Interviewer: How does a small helical binder grip a surface where greasy side chains lie among charges and exposed backbone, much of it in loops? That is the problem posed by the uncharacterized HIT-like protein slr1234 from Synechocystis sp.

The target sequence is: MAEDTIFSKIIRREIPAAIVYEDDLCLAFKDVNPQAPVHVLLIPKKPLPQLSAATPEDHALLGHLLLKAKEVAADLGIGDQFRLVINNGAEVGQTVFHLHLHILGGRPFSWPPG

The starting minibinder is: GEEEELRRMAAWHVFWHVISARRANPGRVPEQVARGLVAGYREGVLTRREFRAAFTIFLEQLGPDEPDYDRYRRMMERTLAQ

A model of the two together, with the target as the first chain:
């Protein structure tokens, strides 16, 4: 049960973070253990635990997150070359059960992703 | 009081570093946490008080019997001397 997560505390400003974007629906901040020269987490303010828990009522929110991920990437200088990652579930690397999009860039990435 | 709130915030901040390091570098968690706290202070995310509190909690959780304990303690001291 992850109703109140560390990301909830960041939204409420109870934990300091390097915030790079905020609106009524979402917050973006730098990861504390960056895996690329640019590594930002974009999260909804709604405490949706993971993408697989979303319902059709989340359609507008999810669309908003994708468009803002593009805008945040552009603002950070990686708008032409970035990778978005959503980890859904602990076995594929999700450690905080509050939906977050990883925005990664600033170096070449290889394929495959895993 | 304010000191208790500082320590609570610092404990959560250390926890954030721990889970992030465990996800990315499970064999190097203490090193990644220590470097991350230093970076957070140098980049202005953590105040001096917040950094000291967080690094102190990291050291307490690591424990003085760990082989690298004194190296991390000196890392904190050098960082604060800047």
């Amino acid at each position: 049960m992850a109703e109140d997560t560390i990301f909830s505390k960041i939204i409420r400003r109870e934990i300091p973070a390097a915030i790079v974007y905020e609106d009524d629906l979402c917050l973006a901040f730098k990861d504390v253990n960056p895996q690329a020269p640019v590594h930002v987490l974009l999260i909804p303010k709604k405490p949706l635990p993971q993408l697989s828990a979303a319902t059709p009522e989340d359609h507008a929110l999810l669309g908003h997150l994708l468009l803002k991920a593009k805008e945040v990437a552009a603002d950070l200088g990686i708008g032409d070359q970035f990778r978005l990652v959503i980890n859904n579930g602990a076995e594929v690397g999700q450690t905080v059960f509050h939906l977050h999009l990883h925005i990664l860039g600033g170096r070449p990435f290889s394929w495959p992703p895993g | 009081g304010e000191e208790e709130e500082l320590r609570r915030m610092a404990a959560w901040h250390v926890f954030w570093h721990v889970i992030s390091a465990r996800r990315a570098n499970p064999g190097r968690v203490p090193e990644q946490v220590a470097r991350g706290l230093v970076a957070g202070y140098r980049e202005g995310v953590l105040t001096r008080r917040e950094f000291r509190a967080a690094f102190t909690i990291f050291l307490e959780q690591l424990g003085p019997d760990e082989p690298d304990y004194d190296r991390y303690r000196r890392m904190m001291e050098r960082t604060l001397a800047q």

Designer: It has to cover the nonpolar parts without leaving polar groups short of partners. All the structures and outcomes here are computed predictions, with no experimental backing. Each design mutates the parent sequence, meaning the best binder so far.

Interviewer: With W to R at position 12 and H to L at position 13, is the predicted complex more or less stable?

Designer: About equally stable, so the parent sequence stays. On the binder's first helix, R12 keeps tryptophan's contacts with target K9 and I15, but loses I6 and brings a positive charge near that lysine. L13 touches target I15 as histidine does. A new hydrogen bond from binder S20 to target D31 may offset the costs.

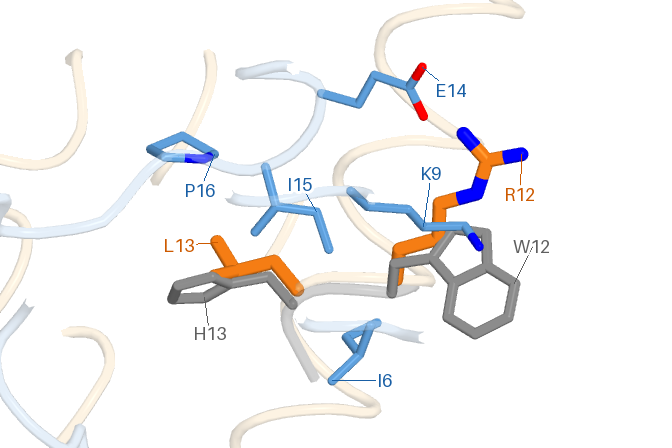
W to R at position 12 and H to L at position 13 near target K9 and I15, with old side chains gray, new ones orange and target residues blue. These views use one predicted model apiece and draw its polar contacts as dashes; the discussion ignores those that don't recur across predictions.

Interviewer: How does predicted binding shift, if at all, with M to R at position 9?

Designer: Sharply downward. Methionine lies against target I15 and P16, whereas arginine here meets only E14. Binder W12 and W16 also lose contacts, and new hydrogen bonds elsewhere apparently cannot repay the lost nonpolar packing.

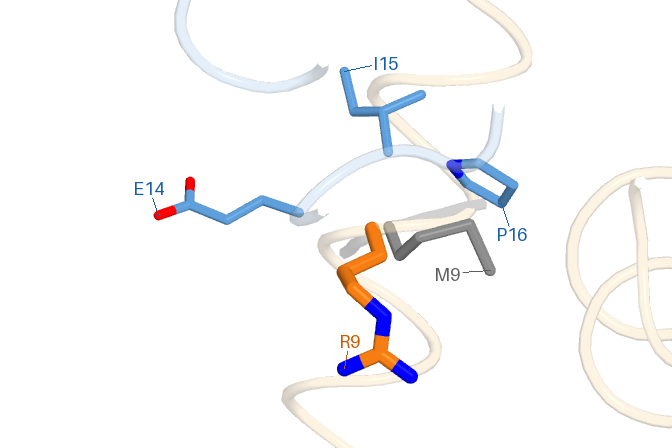
M to R at position 9, with target E14, I15 and P16.

Interviewer: What does W to F at position 16 do to predicted affinity?

Designer: It lowers it greatly. This first-helix tryptophan spans target I6, I10, A17, F29 and V32. With phenylalanine, the binder has no reliable placement, so I can only infer that the smaller ring underfills this hydrophobic patch.

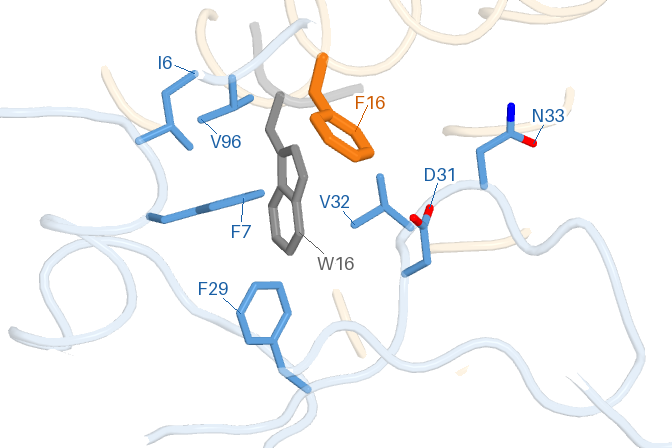
W to F at position 16, with target I6, F29 and V32.

Interviewer: Do H to Y at position 13 and Q to T at position 32 improve binding?

Designer: Yes, predicted binding goes up, and this becomes the parent sequence. Position 13 trades target I15 for P16, whose ring is a good partner for an aromatic side chain. Position 32, on the second helix, only grazes target N33 either way. Tyrosine seems the likelier contributor, but the two mutations are not separated.

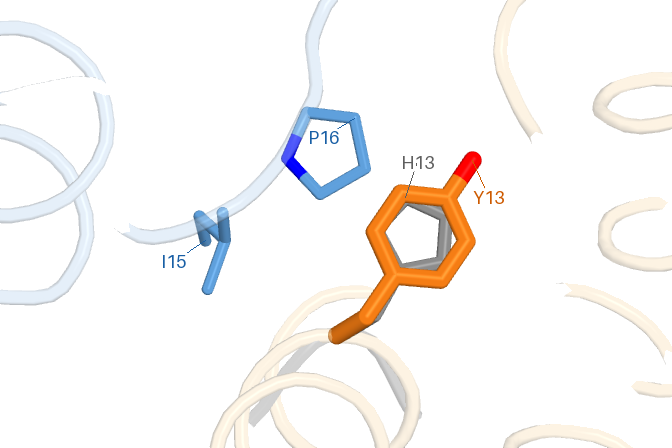
H to Y at position 13, with target I15 and P16.

Interviewer: If R to Q at position 23 goes in, is the modelled complex more or less stable?

Designer: Slightly more stable, and the mutation is carried forward. Arginine's salt bridge to target D31 gives way to a hydrogen bond with the backbone of G93, while contact with T95 remains. A neutral side chain may sit more easily against this target loop.

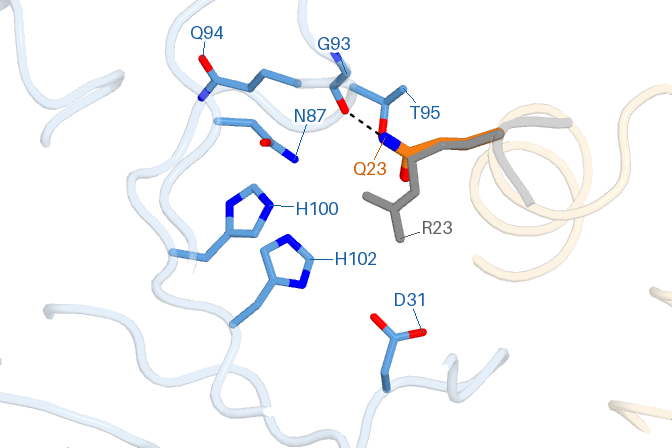
R to Q at position 23, with target D31, G93 and T95.

Interviewer: How does binding shift with M to R at position 9, W to D at position 12, H to V at position 17 and G to R at position 36?

Designer: Upward in the prediction, and all four enter the parent sequence. Binder R9 touches target E14 and P16, D12 forms a salt bridge with target K9, and V17 keeps histidine's contact with target V32. Where glycine has no lasting contact, R36 reaches from the second helix to hydrogen-bond with the target's V32 backbone and rest against N33 and P34. No single mutation can take the credit, and since R9 alone is harmful, its effect seems to depend on its neighbours.

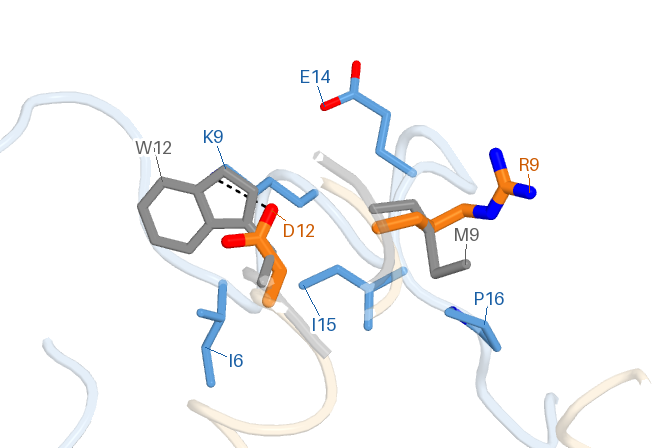
M to R at position 9 and W to D at position 12, with target K9, E14, I15 and P16.

Interviewer: What does Y to R at position 13 do to affinity?

Designer: It lowers predicted affinity steeply. Tyrosine now covers target I15, P16 and V32, while the arginine design yields no dependable bound structure. A charged group probably suits that nonpolar surface poorly.

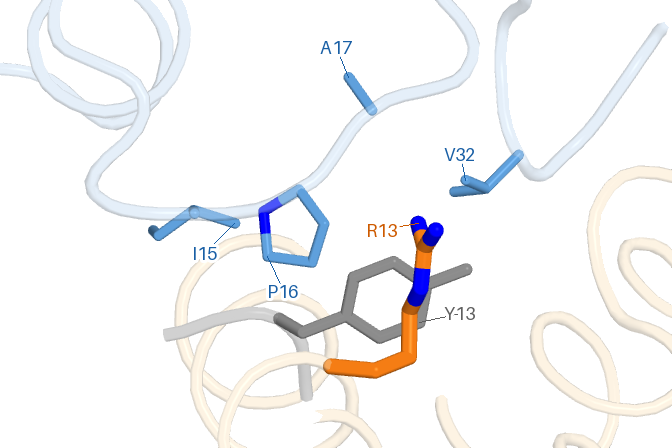
Y to R at position 13, with target I15, P16 and V32.

Interviewer: Do R to A at position 9 and V to W at position 17 make it bind better?

Designer: No, it is predicted to bind far worse, and its placement is too uncertain to read contacts from. Alanine may forfeit arginine's reach to target E14 and P16, or tryptophan may be too bulky where valine meets target V32.

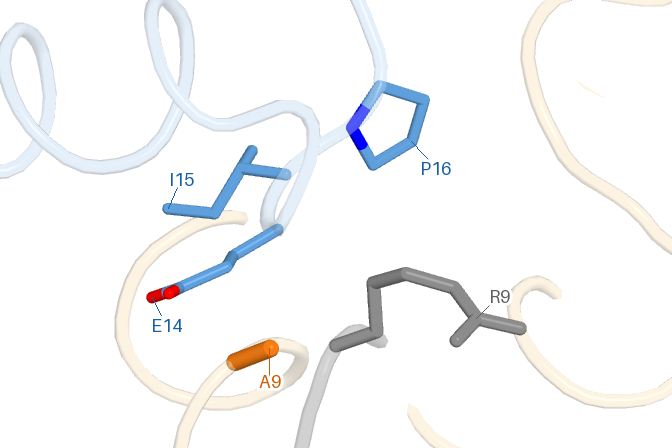
R to A at position 9, with target E14, I15 and P16.

Interviewer: With R to D at position 9 and V to F at position 45, is the complex more or less stable?

Designer: Much less stable in the model, and the binder moves. D9 leaves target E14 and P16 to pair with target K9, close to the like charge of target D4, and binder D12 loses its salt bridge. In a binder loop, F45 touches target A17 and A18 instead of valine's P16 and A17. Either mutation could drive the movement.

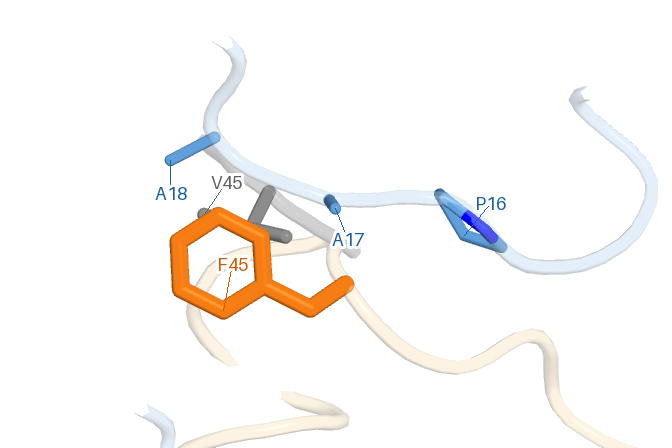
V to F at position 45, with target P16, A17 and A18.

Interviewer: How does computed binding shift with I to Y at position 19 and N to S at position 25?

Designer: Downward. Isoleucine only brushes the target, whereas Y19 hydrogen-bonds to the backbone of target T95. But the shorter S25, in a binder loop, loses asparagine's hydrogen bond to target N33, and binder R9 leaves target P16. Those losses may outweigh the new bond.

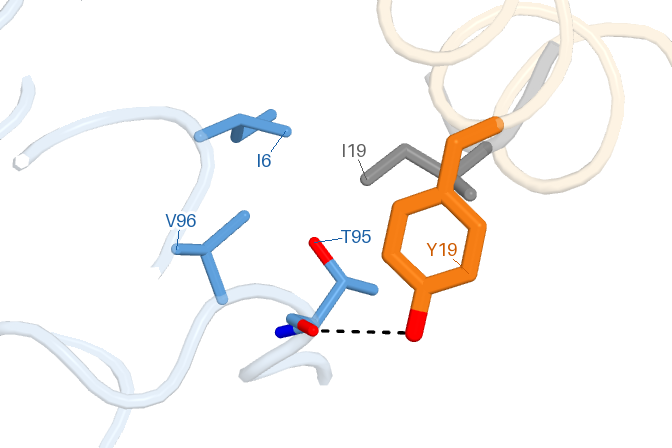
I to Y at position 19, with target I6, T95 and V96.

Interviewer: What do D to L at position 12, F to E at position 15, Q to A at position 23 and R to E at position 78 do to affinity?

Designer: Nothing meaningful; predicted affinity holds steady, and the parent sequence stays. L12 touches target K9 and I15 without the salt bridge, and E15 meets target I6 as phenylalanine does. A23 gives up the bond to target G93, and position 78 has no stable contact either way. Both lost polar interactions look dispensable in this combination.

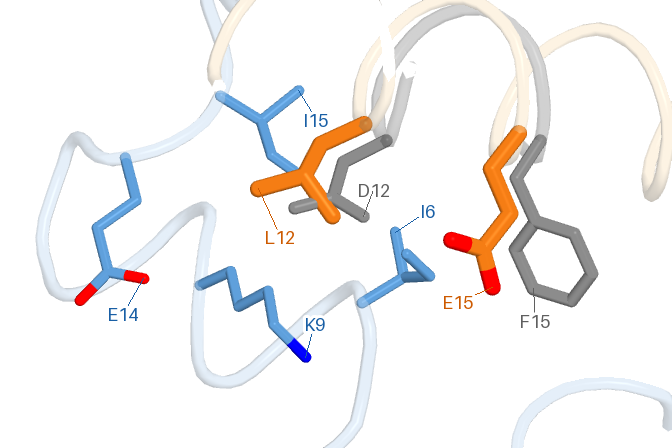
D to L at position 12 and F to E at position 15, with target I6, K9 and I15.

Interviewer: Does W to I at position 16 improve binding?

Designer: No, predicted binding is probably worse. Isoleucine keeps target I6, I15 and V32 but misses I10, A17 and F29. As with phenylalanine, being hydrophobic seems insufficient without tryptophan's breadth.

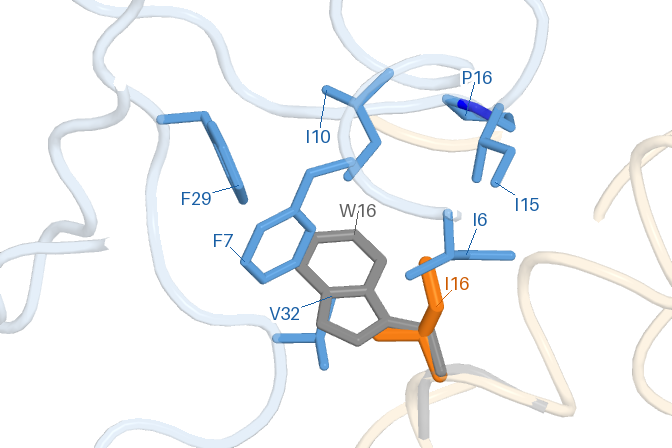
W to I at position 16, with target I6, I10, F29 and V32.

Interviewer: If R to Q at position 36 and V to I at position 45 go in, is the predicted complex more or less stable?

Designer: Less stable. Q36 touches target V32 and N33 but loses the backbone hydrogen bond and the P34 contact. I45 adds target A18, and binder E43 gains a salt bridge to target K30. These gains apparently fall short, though I cannot assign the decline to one mutation.

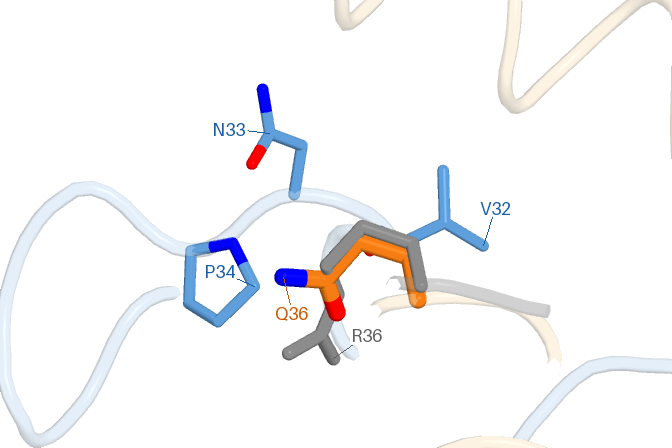
R to Q at position 36, with target V32, N33 and P34.

Interviewer: How does binding shift, if at all, with L to F at position 46?

Designer: Far downward in the prediction. Both side chains touch target P16 from the binder's loop, but with phenylalanine, binder R9, W16 and N25 lose their links to target P16, A17 and N33, respectively. The rigid ring may nudge the rest of the interface out of place.

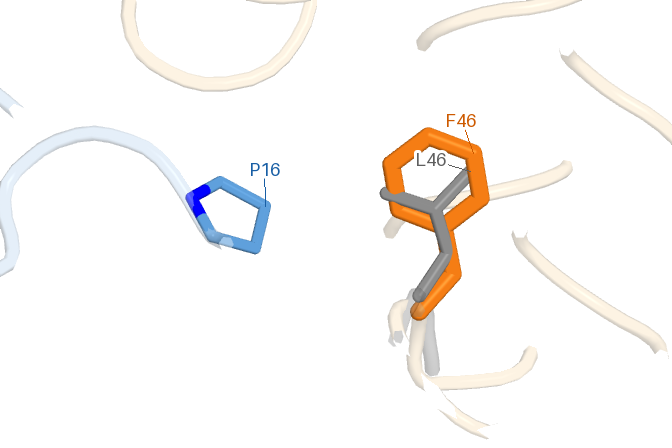
L to F at position 46, with target P16.

Interviewer: What happens to affinity with D to N at position 12, Q to A at position 23, N to Q at position 25 and R to Q at position 36?

Designer: It is expected to hold steady, so the parent sequence stays. The salt bridge to target K9 and the bonds to the target's G93 and V32 backbone disappear. However, binder Q25, Q36 and S20 all hydrogen-bond with target N33, and Q25 also reaches target Q35. That network may compensate.

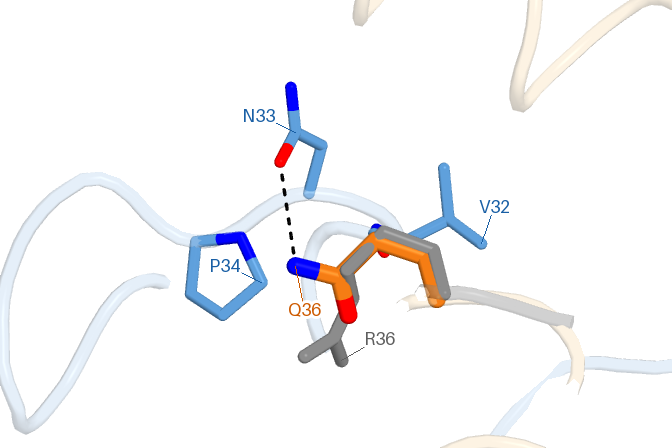
R to Q at position 36, beside target V32, N33 and P34.

Interviewer: Do Q to S at position 23 and G to R at position 44 make it bind better?

Designer: No, predicted binding stays about the same, and neither is kept. Serine only skims target G93 and T95, and binder position 44 makes no lasting contact before or after. Glutamine's hydrogen bond again seems to matter little.

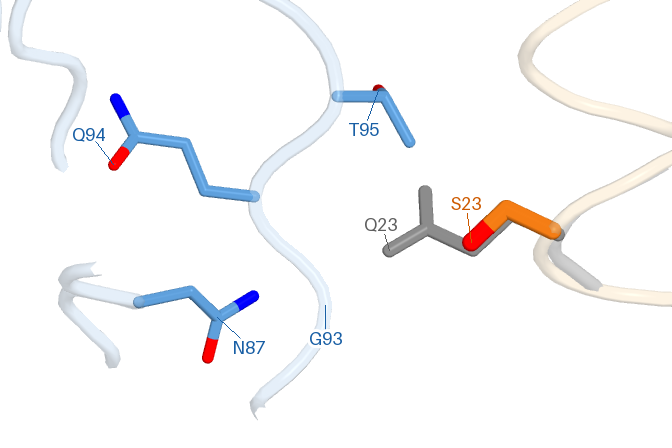
Q to S at position 23, with target G93 and T95.

Interviewer: With Q to A at position 23 and E to Y at position 50, is the modelled complex more or less stable?

Designer: About equally stable, leaving the parent sequence unchanged. A23 loses the bond to target G93. On the third helix, Y50 settles against target P16, which glutamate hardly reaches, but binder R9 leaves that proline, and binder D12 and Y13 leave target I15. The exchange appears to be even.

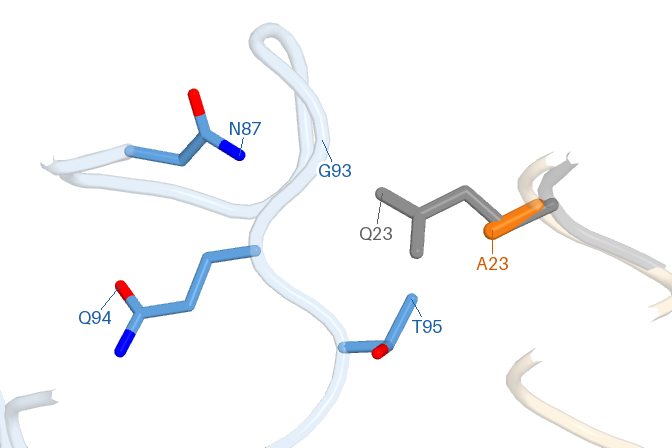
Q to A at position 23, with target G93 and T95.

Interviewer: How does predicted binding shift with Y to T at position 13?

Designer: Strongly downward. Threonine scarcely reaches target I15 and P16 and misses V32 altogether. Taken with the arginine result, this suggests that the parent sequence needs a large, uncharged side chain here.

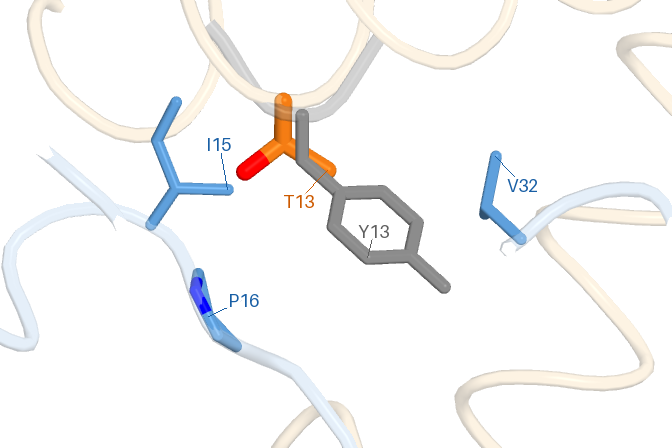
Y to T at position 13, with target I15, P16 and V32.

Interviewer: Which design comes out best overall?

Designer: The one carrying R9, D12, Y13, V17, Q23, T32 and R36. It is predicted to bind far better than the start, with a confidently modelled interface.

Its sequence is: GEEEELRRRAADYVFWVVISARQANPGRVPETVARRLVAGYREGVLTRREFRAAFTIFLEQLGPDEPDYDRYRRMMERTLAQ

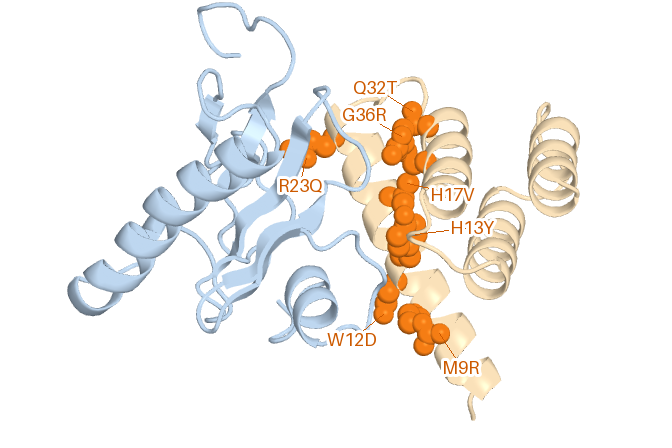
The whole final complex, with the target pale blue, the binder pale orange and side chains that differ from the start as orange spheres.

Interviewer: So what does this target want from a binder?

Designer: The predictions favor broad aromatic side chains at the centre: binder W16 across target I6, I10, I15, A17, F29 and V32, and binder Y13 over target I15, P16 and V32. Around them, they favor modest aliphatic residues, with V17 on target V32, and V45 and L46 on target P16.

At the edge, they favor hydrogen bonds from binder positions 25 and 36 to the target loop around V32 and N33. Binder D12 complements target K9, though leucine and asparagine are tolerated alongside other mutations, and position 23 accepts glutamine, alanine or serine. R9 fits only in combination with other changes.

They argue against shrinking W16, putting a small or positively charged residue at position 13, or placing phenylalanine at position 46. Bulky rings at positions 17 and 45 are also suspect, although that evidence comes only from paired mutations.